The surface that this nanobody covers on its target, a glutaredoxin family protein from Cystobacterineae, consists mainly of a helix rich in charged residues, a neighbouring beta strand and the loop between them. All structures and outcomes here are computed by a structure prediction model rather than measured, and real binding may differ.

Target sequence: MKVDIYSKPSCSLCDEAIDVVERVRARIPFELRIISILEDPAAMMAWRYDIPVVVMDGEPAFKHRVDEAAFEARLRRG

Starting nanobody: EVQLVESGGGVVQPGGSLRLSCAASGFIFSVGGMYWYRQAAGIERELIAYISRTSSAYYVDSVKGRFTISRDNSENTMYLQMNSLRAEDTGLYYCARAGGRIIGLIITFSPDFHWGQGTLVTVSS

Predicted structure:
Amino acid sequence: MKVDIYSKPSCSLCDEAIDVVERVRARIPFELRIISILEDPAAMMAWRYDIPVVVMDGEPAFKHRVDEAAFEARLRRG
Amino acid sequence: EVQLVESGGGVVQPGGSLRLSCAASGFIFSVGGMYWYRQAAGIERELIAYISRTSSAYYVDSVKGRFTISRDNSENTMYLQMNSLRAEDTGLYYCARAGGRIIGLIITFSPDFHWGQGTLVTVSS
Repeated sequence: MKVDIYSKPSCSLCDEAIDVVERVRARIPFELRIISILEDPAAMMAWRYDIPVVVMDGEPAFKHRVDEAAFEARLRRG
Repeated sequence: EVQLVESGGGVVQPGGSLRLSCAASGFIFSVGGMYWYRQAAGIERELIAYISRTSSAYYVDSVKGRFTISRDNSENTMYLQMNSLRAEDTGLYYCARAGGRIIGLIITFSPDFHWGQGTLVTVSS
């Protein structure tokens, strides 16, 4: 499973989402990438009003906030 | 080479305090969170505390209010202050973290954690 979080610096919602994802990673291993949209024009155009965006195996799964239980359930389904 | 080295364990009476340290090297400490686990005899290693890259702390219920996790990015060190210790807190305490790399605008963490060797905490009267 690969998890990508689209974020930006000085973004408290982004920090909160990363915290949830990292807490779950304590129990379930997965690859994590944290991607800044500030110098990614495609991500900026697509998601600047939606960040943080959590993408799981290439599929957008969460926007703004991450429900820890839902995120863990999605990881377990593969 | 990634290294995590725990220290500060020891023998203490119930109600006592200990401060654990985790000295880290071989990765970019500031870009990711850090984890404390413990392992009692005959039990699987369990997460007890997590501290985010921005120093937000999270605890399992059994240690909330008694343990405080902190980090000092300038010293590449994480700490666990343990107060009001109980016999059930006895065990090996490990720090852990996935190594972080920066590639362009992307911070990447592998699935695997690196672990220290552990520091023993014994709480007995």

Numbering runs sequentially along each chain, without an antibody scheme. The binder's CDR1, CDR2 and framework meet the target helix from D15 to A26. Its CDR3 pairs backbone to backbone with the target strand at L32, I34 and S36, and covers the loop at P29 and F30. Each variant makes one swap in the parent sequence, the best design so far.

I107W, in CDR3, gives a far poorer predicted binder than the starting design. The isoleucine forms a backbone hydrogen bond with target I34, and with tryptophan the model finds no reliable binding mode. Tryptophan has the same backbone groups, so its bulk probably disturbs the strand pairing.

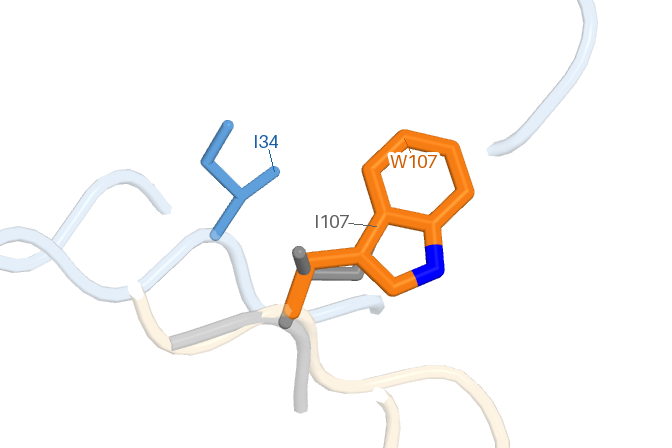
Binder swap I107W beside target I34, with the old side chain in gray, the new one in orange and the target in blue. Each close-up shows one of several predicted models, with close polar atoms joined by dashes; the description keeps to bonds found in a majority of the models.

Y35H, in CDR1, brings a large predicted loss. The tyrosine lies against target E22 and A26 and hydrogen bonds to the E22 backbone, whereas the histidine variant cannot be placed with confidence. The shorter, more polar histidine may be unable to reach that backbone while covering the helix.

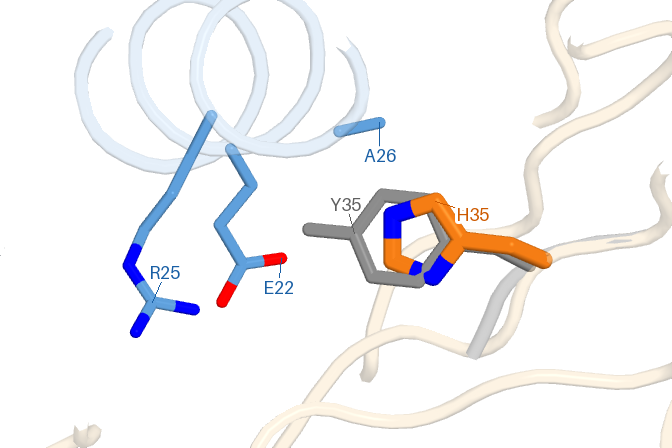
Binder swap Y35H with target E22, R25 and A26.

S55N, in CDR2, scores above the parent sequence and is carried forward. Neither serine nor asparagine keeps a steady contact with the target, so the contacts do not explain the gain.

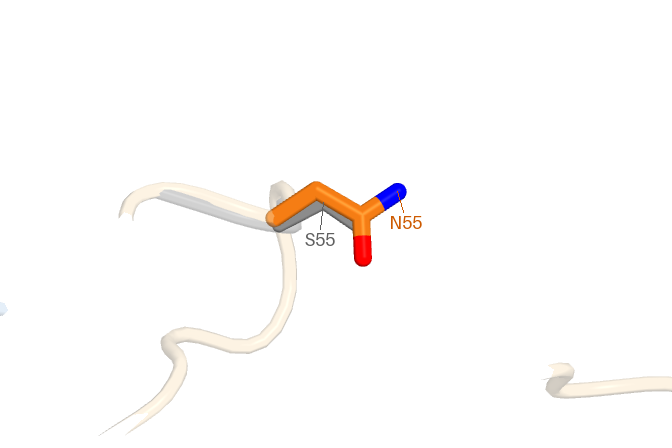
Binder swap S55N, with no target residue near enough to draw.

With F113L, in CDR3, the modelled interaction gets much weaker. The phenylalanine rests on target R25 and A26 at the end of the helix, and leucine leaves the complex uncertain. Leucine is also hydrophobic, which suggests that the flat ring matters, as often happens beside arginine.

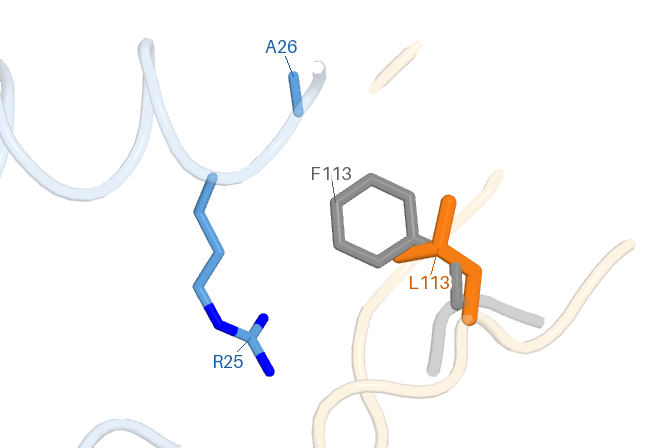
Binder swap F113L with target R25 and A26.

S52D, in CDR2, scores far below the parent sequence. The serine only grazes target D19, and no dependable arrangement emerges with aspartate. Repulsion between the two carboxylates is a likely cause: a position that contributes little contact can still be sensitive to charge.

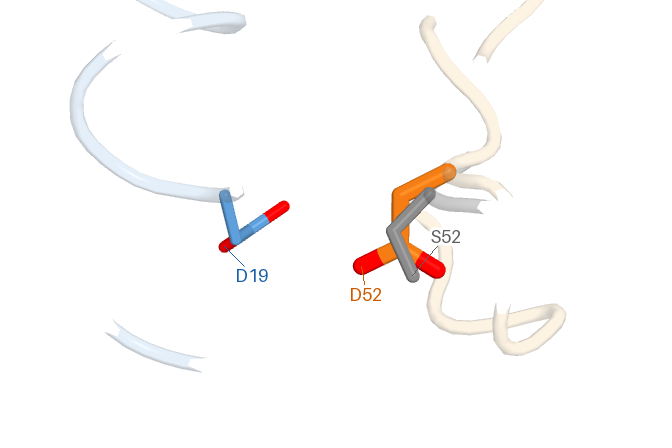
Binder swap S52D with target D19.

The CDR3 variant F109Y is a much poorer predicted binder. The phenylalanine both pairs with the backbone of target L32 and presses against that residue, while the tyrosine variant has no well-defined position on the target. The added hydroxyl may lack room or a hydrogen bonding partner.

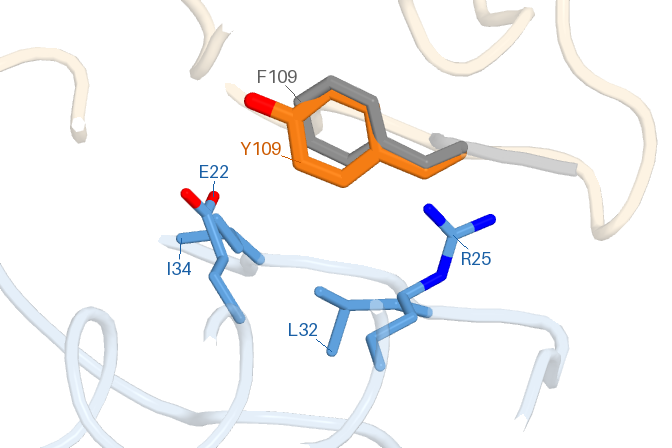
Binder swap F109Y with target E22, R25, L32 and I34.

F113I produces a large predicted loss. The ring that covers target R25 and A26 gives way to a branched aliphatic chain, and the model no longer settles on a complex. As with leucine, hydrophobicity alone appears insufficient here.

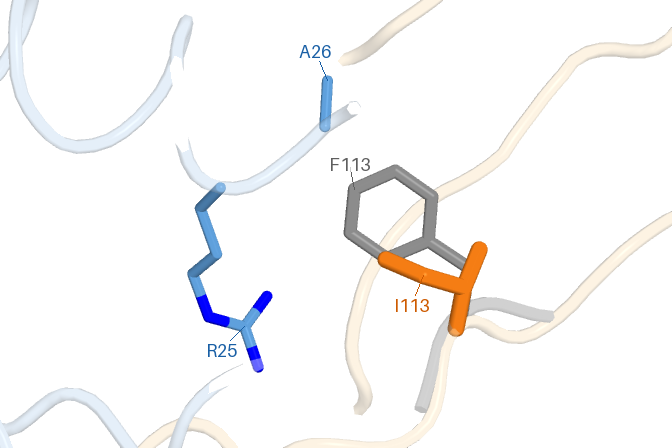
Binder swap F113I with target R25 and A26.

S110G, in CDR3, gives a better predicted binder and joins S55N in the parent sequence. Serine and glycine both hydrogen bond to target R25 through their backbone, so this contact needs no side chain. The unchanged bond does not account for the gain, though glycine may let the loop bend with less strain.

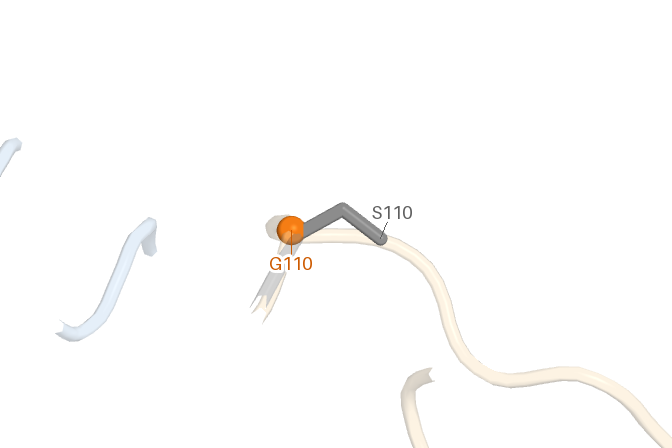
Binder swap S110G, with no target residue close enough to show.

I107W, now made alongside S55N and S110G, scores far below the parent sequence. Isoleucine still pairs with the backbone of target I34, and tryptophan again leaves the binder's placement unresolved. Any flexibility from the nearby glycine seems insufficient to accommodate the indole.

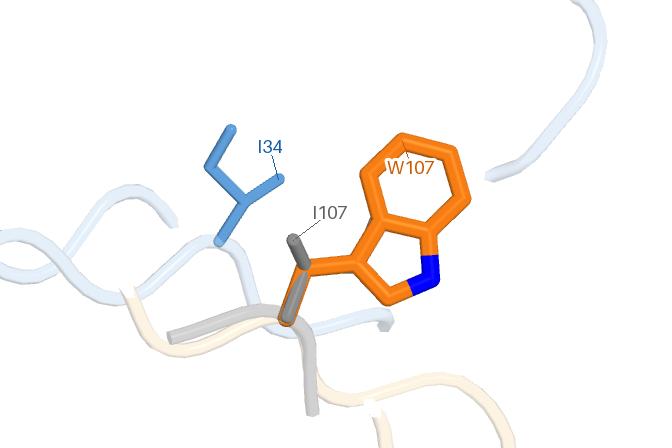
Binder swap I107W with target I34.

Y50T, in CDR2, makes the modelled interaction much weaker. The tyrosine hydrogen bonds to target E22 and lies across E22 and R23, while threonine merely brushes R23. Threonine is apparently too short to span this part of the helix, but because bond and packing vanish together, this variant cannot separate their roles.

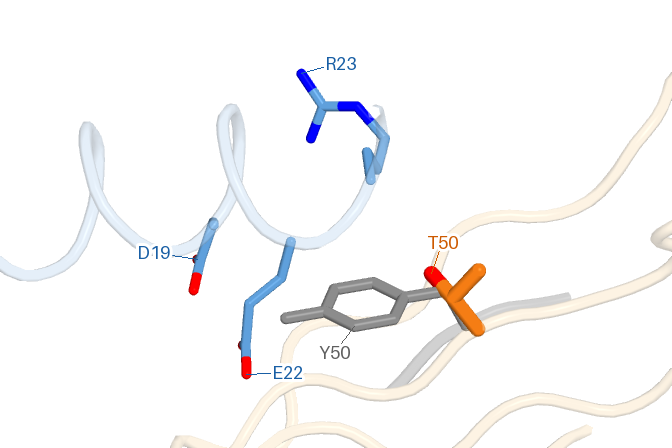
Binder swap Y50T with target D19, E22 and R23.

F109Y, repeated with glycine as its neighbour, is again a large predicted loss. Phenylalanine holds its backbone bond and packing with target L32, whereas tyrosine yields no trustworthy complex. The same result in both backgrounds points to the hydroxyl itself as the problem.

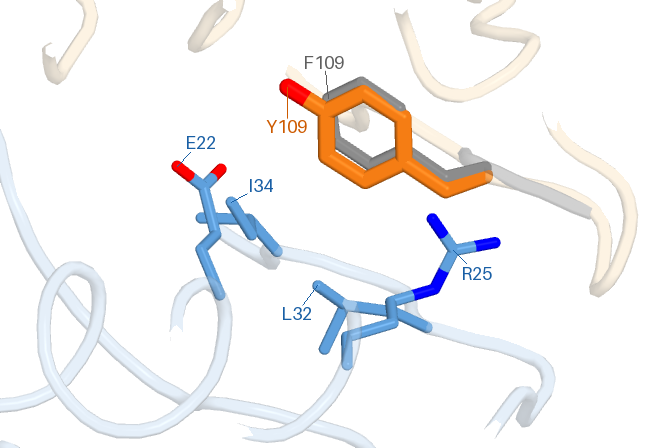
Binder swap F109Y with target E22, R25, L32 and I34.

G110L gives a far poorer predicted binder. The backbone bond to target R25 survives, and contacts even appear elsewhere, with binder L105 against target S36 and binder T108 against target E31. These contacts do not explain the loss. The order of glycine, then serine, then leucine suggests that this point in the loop favors minimal bulk or a backbone shape that glycine adopts most easily.

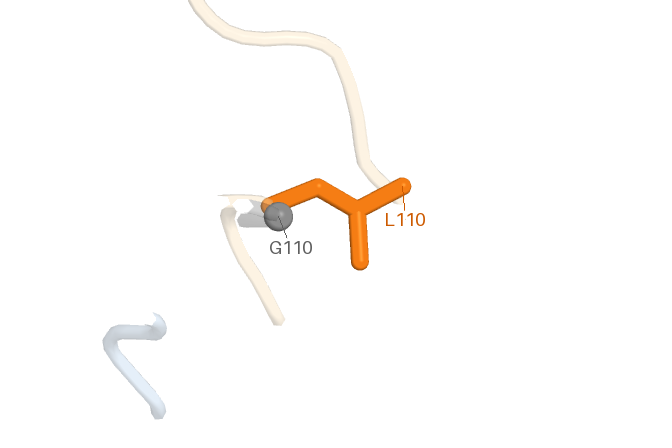
Binder swap G110L, with no target residue near enough to draw.

F113W scores far below the parent sequence. Phenylalanine sits against target R25 and A26, but with the larger indole the binding mode becomes uncertain. Taken with leucine and isoleucine, this implies that the site selects for size and shape, and that being aromatic is not enough.

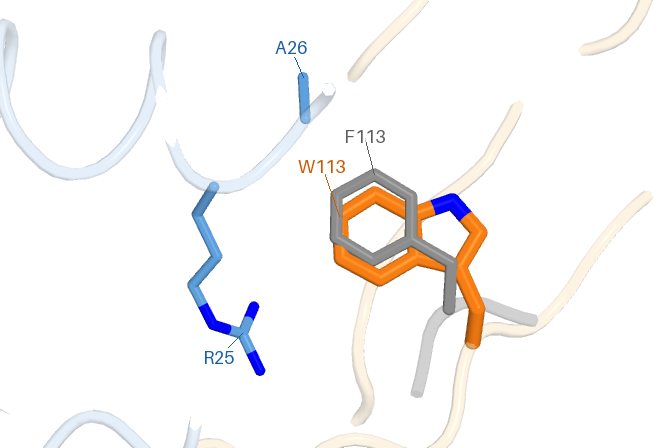
Binder swap F113W with target R25 and A26.

D112Y, in CDR3, brings a predicted gain and enters the parent sequence. The aspartate has no lasting contact with the target, whereas tyrosine packs against target P29. Aromatic rings stack well on proline, so the new contact plausibly supplies the gain, although removing a negative charge may also help.

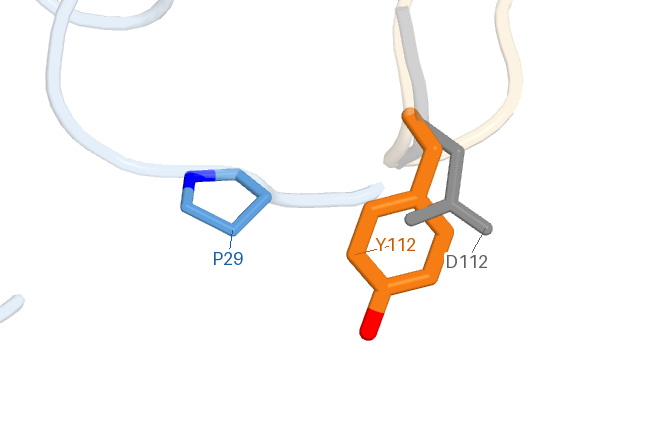
Binder swap D112Y with target P29.

Y50F scores about level with the parent sequence, which keeps its tyrosine. Phenylalanine gives up the hydrogen bond to target E22 but still lies across E22 and R23. Elsewhere, binder Y58 gains a hydrogen bond to target R23, and binder T108 loses its packing against target R33. Set beside Y50T, this suggests that the ring matters more than the hydroxyl, though the new bond may partly compensate.

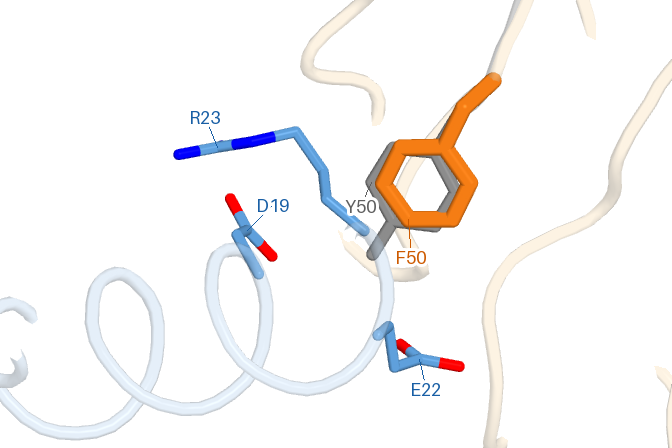
Binder swap Y50F with target D19, E22 and R23.

With G32N, in CDR1, the modelled interaction gets far weaker. The glycine makes only glancing contact with target E22, and the asparagine variant finds no convincing fit. A side chain here may crowd the helix or reshape the loop, disturbing the backbone bond from binder G33 to target E22.

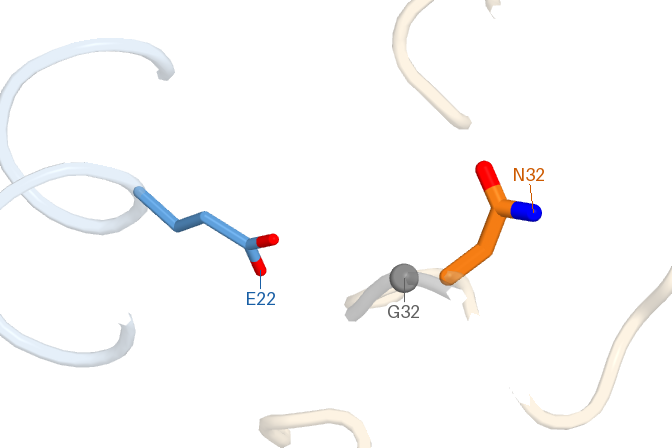
Binder swap G32N with target E22.

The best design overall is S55N+S110G+D112Y, a far better predicted binder than the starting nanobody, with a confidently modelled interface.

Final sequence: EVQLVESGGGVVQPGGSLRLSCAASGFIFSVGGMYWYRQAAGIERELIAYISRTNSAYYVDSVKGRFTISRDNSENTMYLQMNSLRAEDTGLYYCARAGGRIIGLIITFGPYFHWGQGTLVTVSS

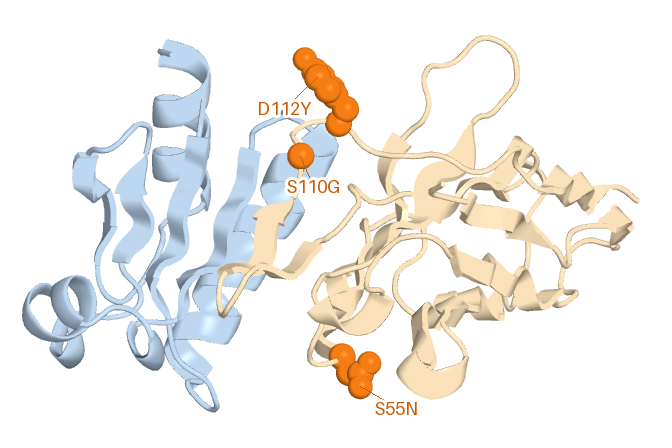
The whole final complex, with the target in pale blue, the binder in pale orange and the side chains that differ from the start as orange spheres.

Against the target helix, the predictions favor aromatic side chains of the appropriate reach: tyrosine at binder position 35 for target E22 and A26, tyrosine or phenylalanine at 50 for E22 and R23, and phenylalanine at 113 for R25 and A26. Along the strand, they favor keeping binder I107 and F109, whose backbones pair with target I34 and L32. Nearby, they prefer glycine at binder position 110 and a tyrosine at 112 to cover target P29. Asparagine at binder position 55 is also favored, for no evident reason. The salt bridge from binder R53 to target D15 and the packing of binder P111 on the target loop persist, but are untested.

The predictions disfavor extra bulk at binder positions 32, 107 and 110, a hydroxyl on the ring at 109, and a negative charge at 52 beside target D19. They also disfavor cutting back to histidine at 35 or threonine at 50, and exchanging the ring at 113 for either an aliphatic chain or an indole.